# Antibody Fv design against a bacterial DUF4242 domain-containing protein

Target, a bacterial DUF4242 domain-containing protein: MPQFVIEREMPGAGKLGPEELKGASQGSCNVLRELGPEIQWVHSYVTDDKIYCVYRAPSEELIRKHAVTAGFPANSIAQVRATIDPTTAE

Starting Fv, numbered sequentially along each chain: VH: QVQLQESGPGLVKPSETLSLTCTVSGFSISSDYLSWIRQPPGKGLEWIGYIYGSYPSIFHSPLKSRVTISVDTSKNQFSLKLSSVTAADTAVYYCAKEPDPSFPIFGLHRPFAYWGQGTLVTVSS VL: DIQMTQSPSSLSASVGDRVTITCRASENVYGWVAWYQQKQGKAPKLLLYAAKTLADGVPSRFSGSGSGTDYTLTISSLQPEDFATYFCQHGLFRPGTFGQGTKLEIK

The two are predicted to dock like this:
């Protein structure tokens, strides 16, 4: 199943409190239940002004549909072509 | 400044289609969540559905077979069509806007920060 | 769907009174609650969001509190312009549901 990295521009995201993050996560999960098992949220990284999300889905369109329904920006959606780490150097 | 204004016929016959347009200004219609909300006389508020840019609309489940929401970016307008109306569809209809979703606190909590003035639609013979 | 239940349905009060309106969600909404004021014949006006945060231009006599399923709107000293109907709403999912409203009338 293809994997994607979504960049979400959210000024001040690093200052979101635990309640706001729980609410956002519940909203995302609710939309995932509606869309079905073909789209999977792996995890997200919350930085000062951006959230980077990792998803598995059959297409970019389904990721955009999730984003629109859940109310999150999806400024960039990039398909992962390869994953590398220190063992790749071996 | 953000402004929204509803327009359309105030009287619709039963079984016909209710059709309303919201004209907007002060923001890009293609980058914002735009909703229709209605209020039957003397009753509460009911979220009908929303649209975001060119993506398919999302509707309140009991209405979804009868509702179409569309956008015309060239005219800065979005529209509601509700088919097969009955007296139960008599209400004041509002268009409303949520904050830009890229603003962290305000956008994430999705309040209806901006409302049109509302237009009464009566379903009557 | 998450249901929002307001109480009371209506309330009579005098200018200067402290007024409290409650909203109970059928499940945890994590503080994703907004409050609106609606005067007769007018569109709703956003008062509070994020349970506790005042919208721009809203007087400080309005305040919000609560967590989990239970949320409260308080008007600390009622003014003549505050006689209106008040609605809560959760914003956790689309469609966000509104409470049935609380009508605040002059005594």
């Amino acid at each position: 199943m293809p994997q994607f990295v979504i960049e979400r521009e959210m000024p001040g995201a690093g200052k979101l409190g635990p309640e706001e993050l729980k609410g956002a996560s519940q909203g995302s999960c609710n939309v995932l239940r509606e869309l079905g098992p073909e789209i999977q949220w792996v995890h997200s990284y919350v930085t000062d002004d951006k959230i980077y999300c990792v998803y598995r889905a059959p297409s970019e369109e389904l990721i955009r549909k999730h984003a629109v329904t859940a109310g999150f920006p999806a400024n960039s959606i990039a398909q992962v072509r390869a994953t590398i780490d220190p063992t790749t150097a071996e | 400044q953000v402004q929204l204004q509803e327009s359309g016929p105030g009287l619709v016959k039963p079984s016909e289609t209710l059709s309303l347009t919201c004209t907007v200004s002060g923001f890009s219609i293609s980058s914002d969540y735009l909703s229709w909300i209605r209020q039957p006389p003397g009753k509460g508020l009911e979220w009908i559905g929303y649209i975001y840019g060119s993506y398919p609309s999302i509707f309140h489940s009991p209405l979804k077979s009868r509702v179409t929401i569309s956008v015309d970016t060239s005219k800065n307008q979005f529209s509601l069509k509700l088919s097969s109306v009955t007296a139960a569809d008599t209400a004041v209809y509002y268009c409303a806007k949520e904050p830009d979703p890229s603003f962290p606190i305000f956008g994430l909590h999705r309040p209806f920060a901006y409302w049109g003035q509302g237009t009464l639609v009566t379903v009557s013979s | 769907d998450i249901q929002m239940t307001q109480s009371p349905s209506s309330l009579s009060a005098s200018v200067g009174d402290r007024v409290t309106i409650t909203c109970r969600a059928s499940e945890n909404v994590y503080g994703w609650v907004a409050w609106y004021q609606q005067k007769q014949g007018k569109a709703p006006k956003l008062l509070l969001y994020a349970a506790k945060t005042l919208a721009d231009g809203v007087p400080s006599r309005f305040s919000g509190s609560g967590s989990g399923t239970d949320y409260t709107l308080t008007i600390s000293s009622l003014q003549p312009e505050d006689f209106a109907t008040y609605f809560c709403q959760h914003g956790l999912f689309r469609p966000g549901t509104f409470g049935q409203g609380t009508k605040l009338e002059i005594k």

All structures and binding outcomes described here come from computation, and none has been measured.

## Step 1: heavy 105 and light 30

With I to L at heavy position 105 and Y to F at light position 30, predicted binding is much weaker. Heavy I105, in CDR-H3, only grazes target L16 and E20, while light Y30, in CDR-L1, rests on target K22, G23 and Q26. Both replacements are conservative, yet the variant cannot be placed reliably, and either could be responsible. The starting design remains the running best.

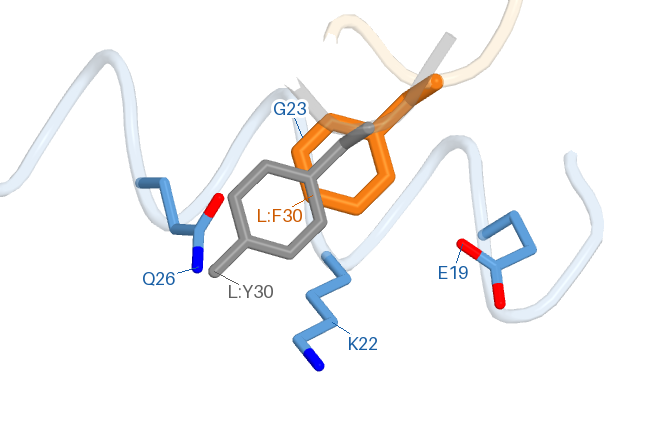
Light Y to F at position 30 near target K22, G23 and Q26, with the old side chain gray, the new one orange and target residues blue. These views use one predicted model apiece and draw its polar contacts as dashes; the text goes by what most predictions agree on, which may be fewer bonds.

## Step 2: heavy 105 and 108

The pairing of I to R at heavy position 105 and L to V at heavy position 108 is strongly disfavored by the calculation and is dropped. Heavy L108 in CDR-H3 lies against a hydrophobic patch formed by target M10, L16 and F72. No dependable pose emerges. Valine may be too short for the patch, or arginine too polar beside it.

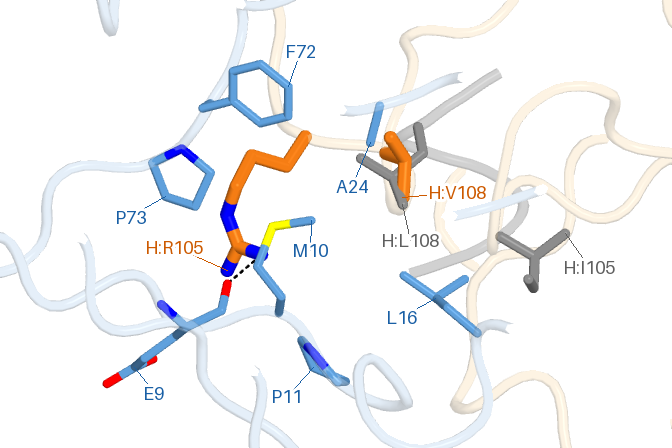
Heavy I to R at position 105 and L to V at position 108, with target M10, L16 and F72.

## Step 3: heavy 99

Changing P to L at heavy position 99 gives much weaker predicted binding and is not kept. This CDR-H3 proline has no persistent target contact, so contacts do not explain why the pose becomes uncertain. Its ring may help set the loop's shape.

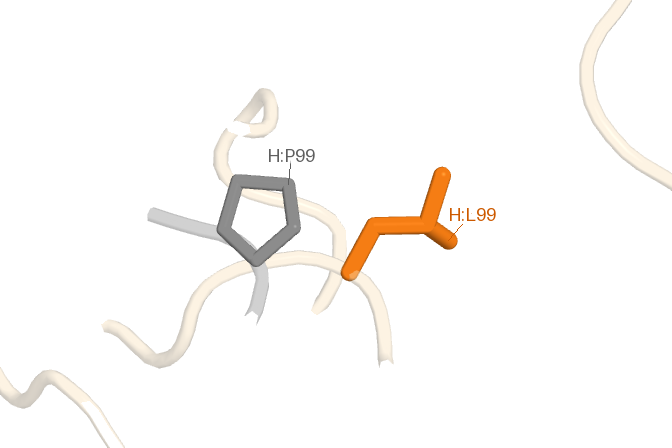
Heavy P to L at position 99, with no target residue close enough to draw.

## Step 4: light 30 and 94

A variant with Y to H at light position 30 and R to P at light position 94 is expected to be a weaker binder and is set aside. Light R94 in CDR-L3 hydrogen-bonds to the backbone of target T69. Proline cannot donate such a bond, and histidine offers the target helix a smaller ring, but the unresolved pose leaves both explanations open.

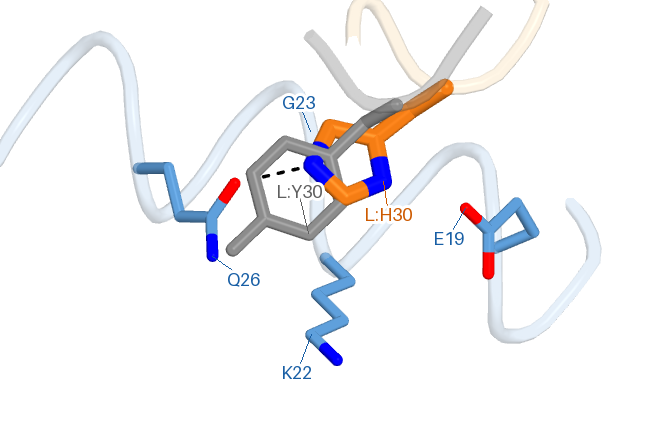
Light Y to H at position 30, with target K22, G23 and Q26.

## Step 5: heavy 104 and light 32

Together, P to Y at heavy position 104 and W to K at light position 32 are far inferior by the score and are discarded. Heavy P104 in CDR-H3 meets target P11 and G12, and light W32 in CDR-L1 covers target G23 and A24. No reliable pose results. Tyrosine may crowd the target loop, while lysine gives up a flat face suited to small helical residues.

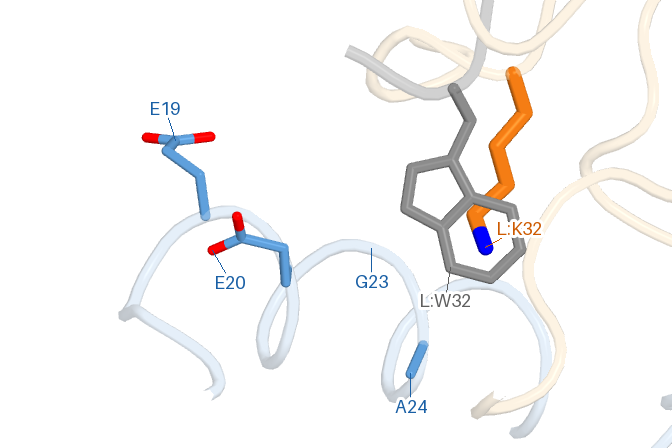
Light W to K at position 32, with target E20, G23 and A24.

## Step 6: light 30 and 93

Predicted binding is much weaker with Y to E at light position 30 and F to V at light position 93, so neither is retained. Light F93 in CDR-L3 lies over target G27 and N30, along the helix that light Y30 touches. Losing both rings plausibly leaves this surface poorly covered, although the new pose is too uncertain to tell.

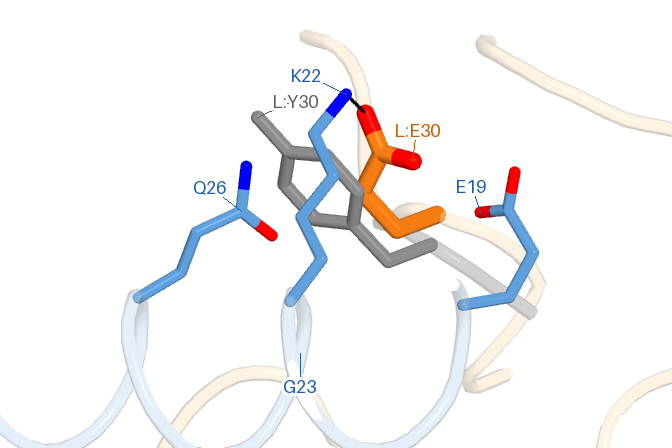
Light Y to E at position 30, with target E19, K22, G23 and Q26.

## Step 7: heavy 109 and light 32

The calculation strongly disfavors H to R at heavy position 109 combined with W to M at light position 32, and the running best stands. Heavy H109 in CDR-H3 just brushes target E20. Arginine could in principle pair with that carboxylate, but no trustworthy pose supports this. Flexible methionine may also be a poor substitute for a ring over target G23.

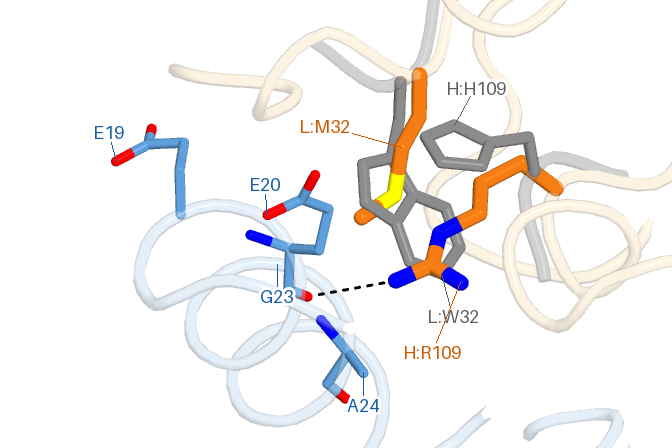
Heavy H to R at position 109 and light W to M at position 32, with target E20, G23 and A24.

## Step 8: light 30 and 93

With Y to K at light position 30 and F to L at light position 93, the design is expected to be a much weaker binder and is dropped. The pose is again undetermined. Leucine preserves hydrophobicity but lacks a flat face for target G27, and lysine could repel target K22.

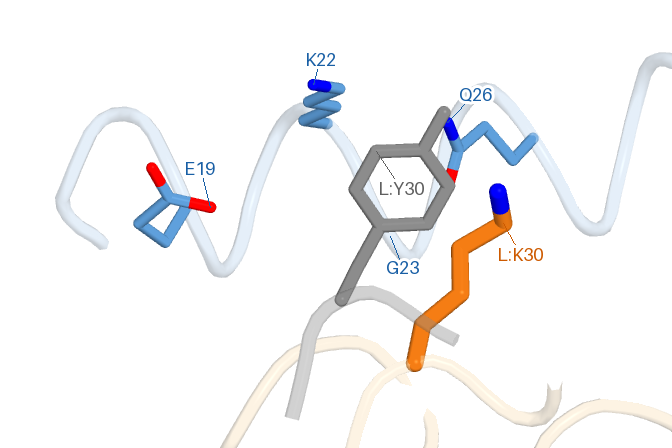
Light Y to K at position 30, with target K22, G23 and Q26.

## Step 9: light 30

On its own, Y to S at light position 30 is far inferior by the score and is not kept. No pose is well supported, and serine is probably too short to span target K22, G23 and Q26. This isolates a cost of losing the tyrosine, though it cannot apportion blame in the earlier pairs.

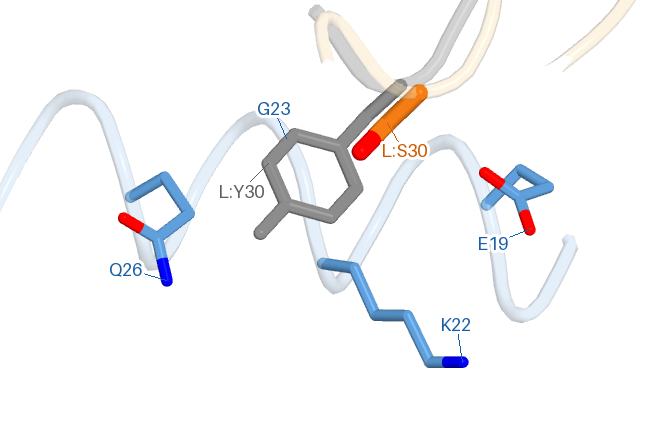
Light Y to S at position 30, overlaid on the earlier design's pose, with target K22, G23 and Q26.

## Step 10: heavy 104

Replacing P to R at heavy position 104 makes predicted binding much weaker, and the starting design remains the running best. The variant has no reliable placement. Together with step 5, this suggests little room for a large side chain beside target P11 and G12.

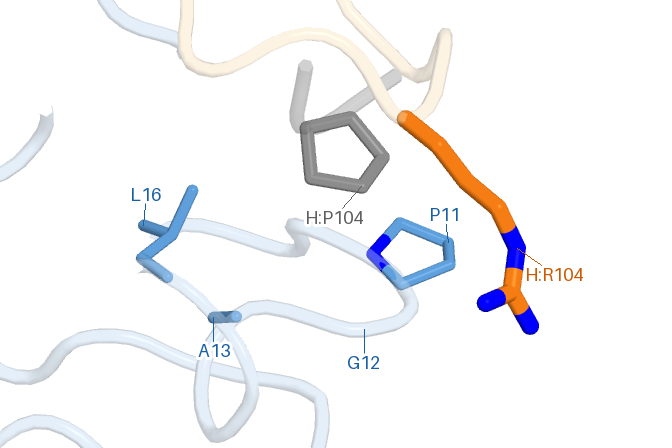
Heavy P to R at position 104, overlaid on the earlier design's pose, with target P11, G12 and A13.

## Step 11: heavy 56

With P to I at heavy position 56, the design is expected to be a much stronger binder and becomes the running best. Neither residue touches the target consistently, so direct contacts do not explain the gain. Removing proline's backbone constraint may let CDR-H2 settle more favorably.

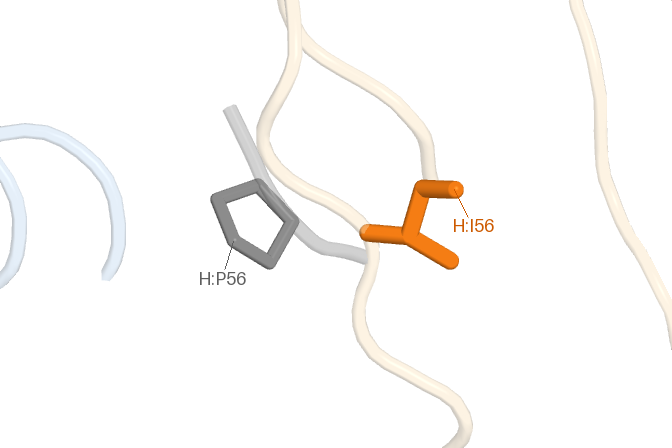
Heavy P to I at position 56, with no target residue close enough to draw.

## Step 12: heavy 50 and 55

The combination of Y to P at heavy position 50 and Y to N at heavy position 55 is disfavored by the calculation and is discarded. In CDR-H2, heavy Y50 skims target V68 and T69, and heavy Y55 lies against target R64, K65 and V68. Neither replacement holds a contact. The pose shifts, and heavy Y33 in CDR-H1 loses its packing and backbone hydrogen bond with target V68. New contacts to target T69 and G27 apparently do not compensate.

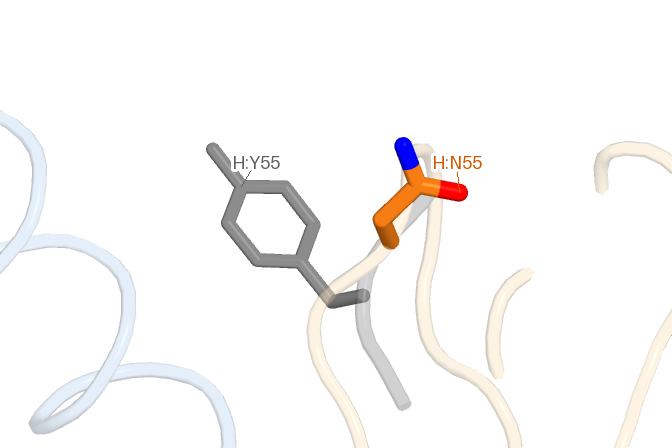
Heavy Y to N at position 55, with the old binder overlaid on the new pose and no target residue close enough to draw.

## Step 13: heavy 103 and light 32

Predicted binding is stronger with F to N at heavy position 103 and W to F at light position 32, and both enter the running best. Heavy 103, in CDR-H3, makes no lasting contact before or after. Light F32 keeps a ring on target G23 but no longer reaches A24. Elsewhere, heavy P101 gains packing on target P73, while heavy R110 loses it on G71. These modest changes do not clearly explain the gain or assign it to either replacement.

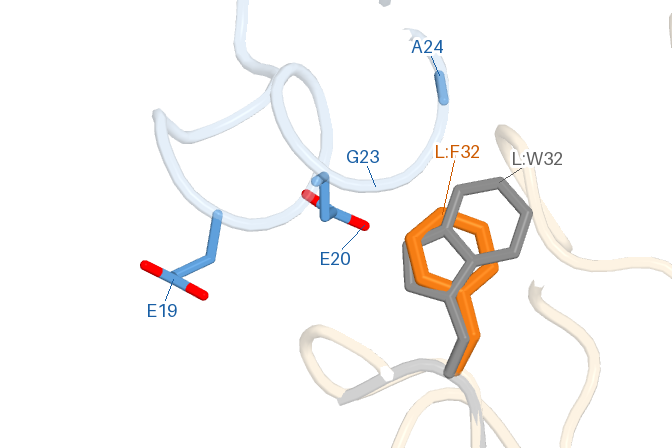
Light W to F at position 32, with target E20, G23 and A24.

## Step 14: heavy 101 and 104

A design with P to Y at heavy position 101 and P to A at heavy position 104 is superior by the score and becomes the running best. In CDR-H3, heavy P101 touches only target P73, whereas Y101 spreads over G71, F72 and P73 and hydrogen-bonds to the G71 backbone. Heavy A104 trades packing on target P11 for packing on M10, A13 and L16, and forms a backbone-to-backbone hydrogen bond with P11. Unlike proline, alanine has an amide hydrogen to donate, and it probably fits where tyrosine and arginine would crowd.

Heavy L108 and R110 also gain packing on target F72 and G71, respectively. These gains seem to outweigh the loss of heavy Y55 packing on target R64 and of hydrogen bonds from heavy R110 to target G71 and light R94 to target T69. Neither replacement can be credited alone.

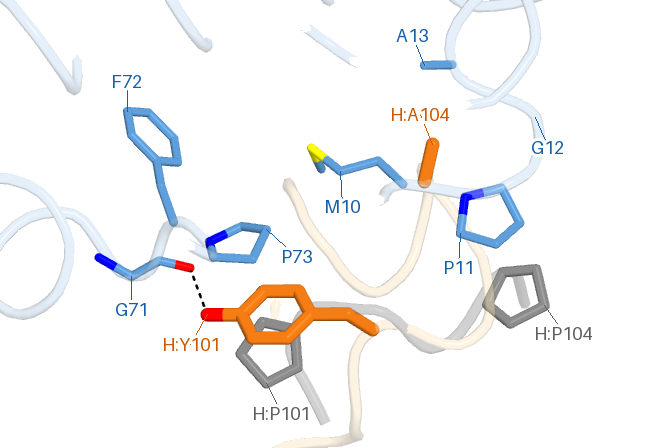
Heavy P to Y at position 101 and P to A at position 104, with target M10, P11, A13, G71, F72 and P73.

## Step 15: heavy 52 and 55

With Y to F at heavy position 52 and Y to R at heavy position 55, predicted binding is weaker, and the running best is unchanged. Both CDR-H2 positions keep their packing, heavy F52 on target V68 and heavy R55 on K65 and V68. The arginine adds a salt bridge to target E61, while heavy A104 loses target L16. Contacts explain this poorly, although nearby target R64 and K65 may offset the benefit of a positive charge.

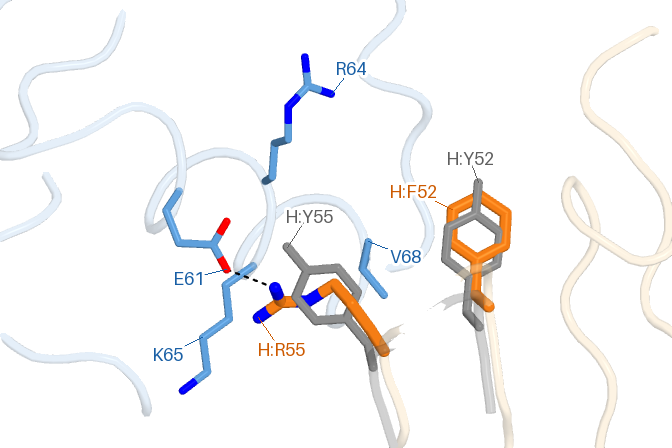
Heavy Y to F at position 52 and Y to R at position 55, with target E61, R64, K65 and V68.

## Step 16: heavy 33 and light 92

The pair Y to D at heavy position 33 and L to M at light position 92 is inferior by the score and is not adopted. Heavy Y33 hydrogen-bonds to the target V68 backbone and covers V68 and G71, and the short, charged aspartate keeps none of this. Light M92 in CDR-L3 extends from target G23 to Q26, but light F93 loses Q26 and G27. New contacts from heavy Y50 to target V68 and light R94 to V68 and T69 appear insufficient to compensate.

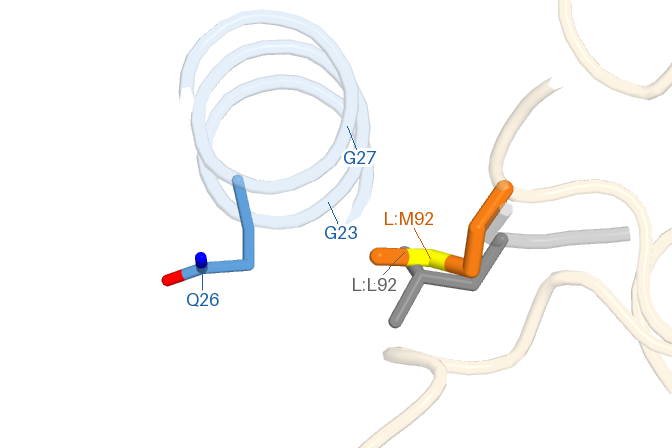
Light L to M at position 92, with target G23, Q26 and G27.

## Final design

The best design comes from step 14 and carries heavy I56, Y101, N103 and A104 and light F32. Its interface is confidently modelled, and it is expected to be a much stronger binder than the starting Fv.

Final sequence: VH: QVQLQESGPGLVKPSETLSLTCTVSGFSISSDYLSWIRQPPGKGLEWIGYIYGSYISIFHSPLKSRVTISVDTSKNQFSLKLSSVTAADTAVYYCAKEPDYSNAIFGLHRPFAYWGQGTLVTVSS VL: DIQMTQSPSSLSASVGDRVTITCRASENVYGFVAWYQQKQGKAPKLLLYAAKTLADGVPSRFSGSGSGTDYTLTISSLQPEDFATYFCQHGLFRPGTFGQGTKLEIK

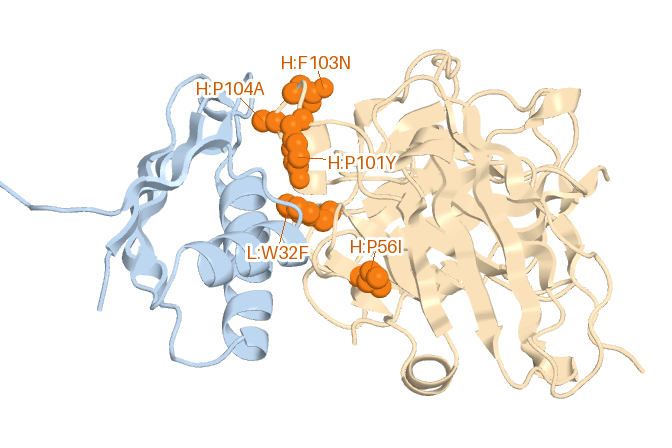
The final complex, with the target pale blue, the binder pale orange and side chains that differ from the start as orange spheres.

## What the predictions favor

The predictions favor aromatic faces over the target's small helical residues: light Y30 and F32 around target G23, and light F93 over G27. Around target V68 they favor tyrosines at heavy 33, 52 and 55, with heavy Y33 also bonding to the backbone. Heavy Y101 similarly combines packing with a backbone hydrogen bond at target G71.

The hydrophobic patch at target M10, L16 and F72 suits heavy L108, alongside a small residue with a free backbone amide at heavy 104. Heavy H109 adds a hydrogen bond to target E20. Away from direct contact, isoleucine is favored at heavy 56 and proline at heavy 99.

The calculations argue against bulk at heavy 104 and against trading interface rings for short or charged side chains, even when a salt bridge forms. Most replacements are tested in pairs, so the evidence is most direct for heavy 56, 99 and 104 and light 30.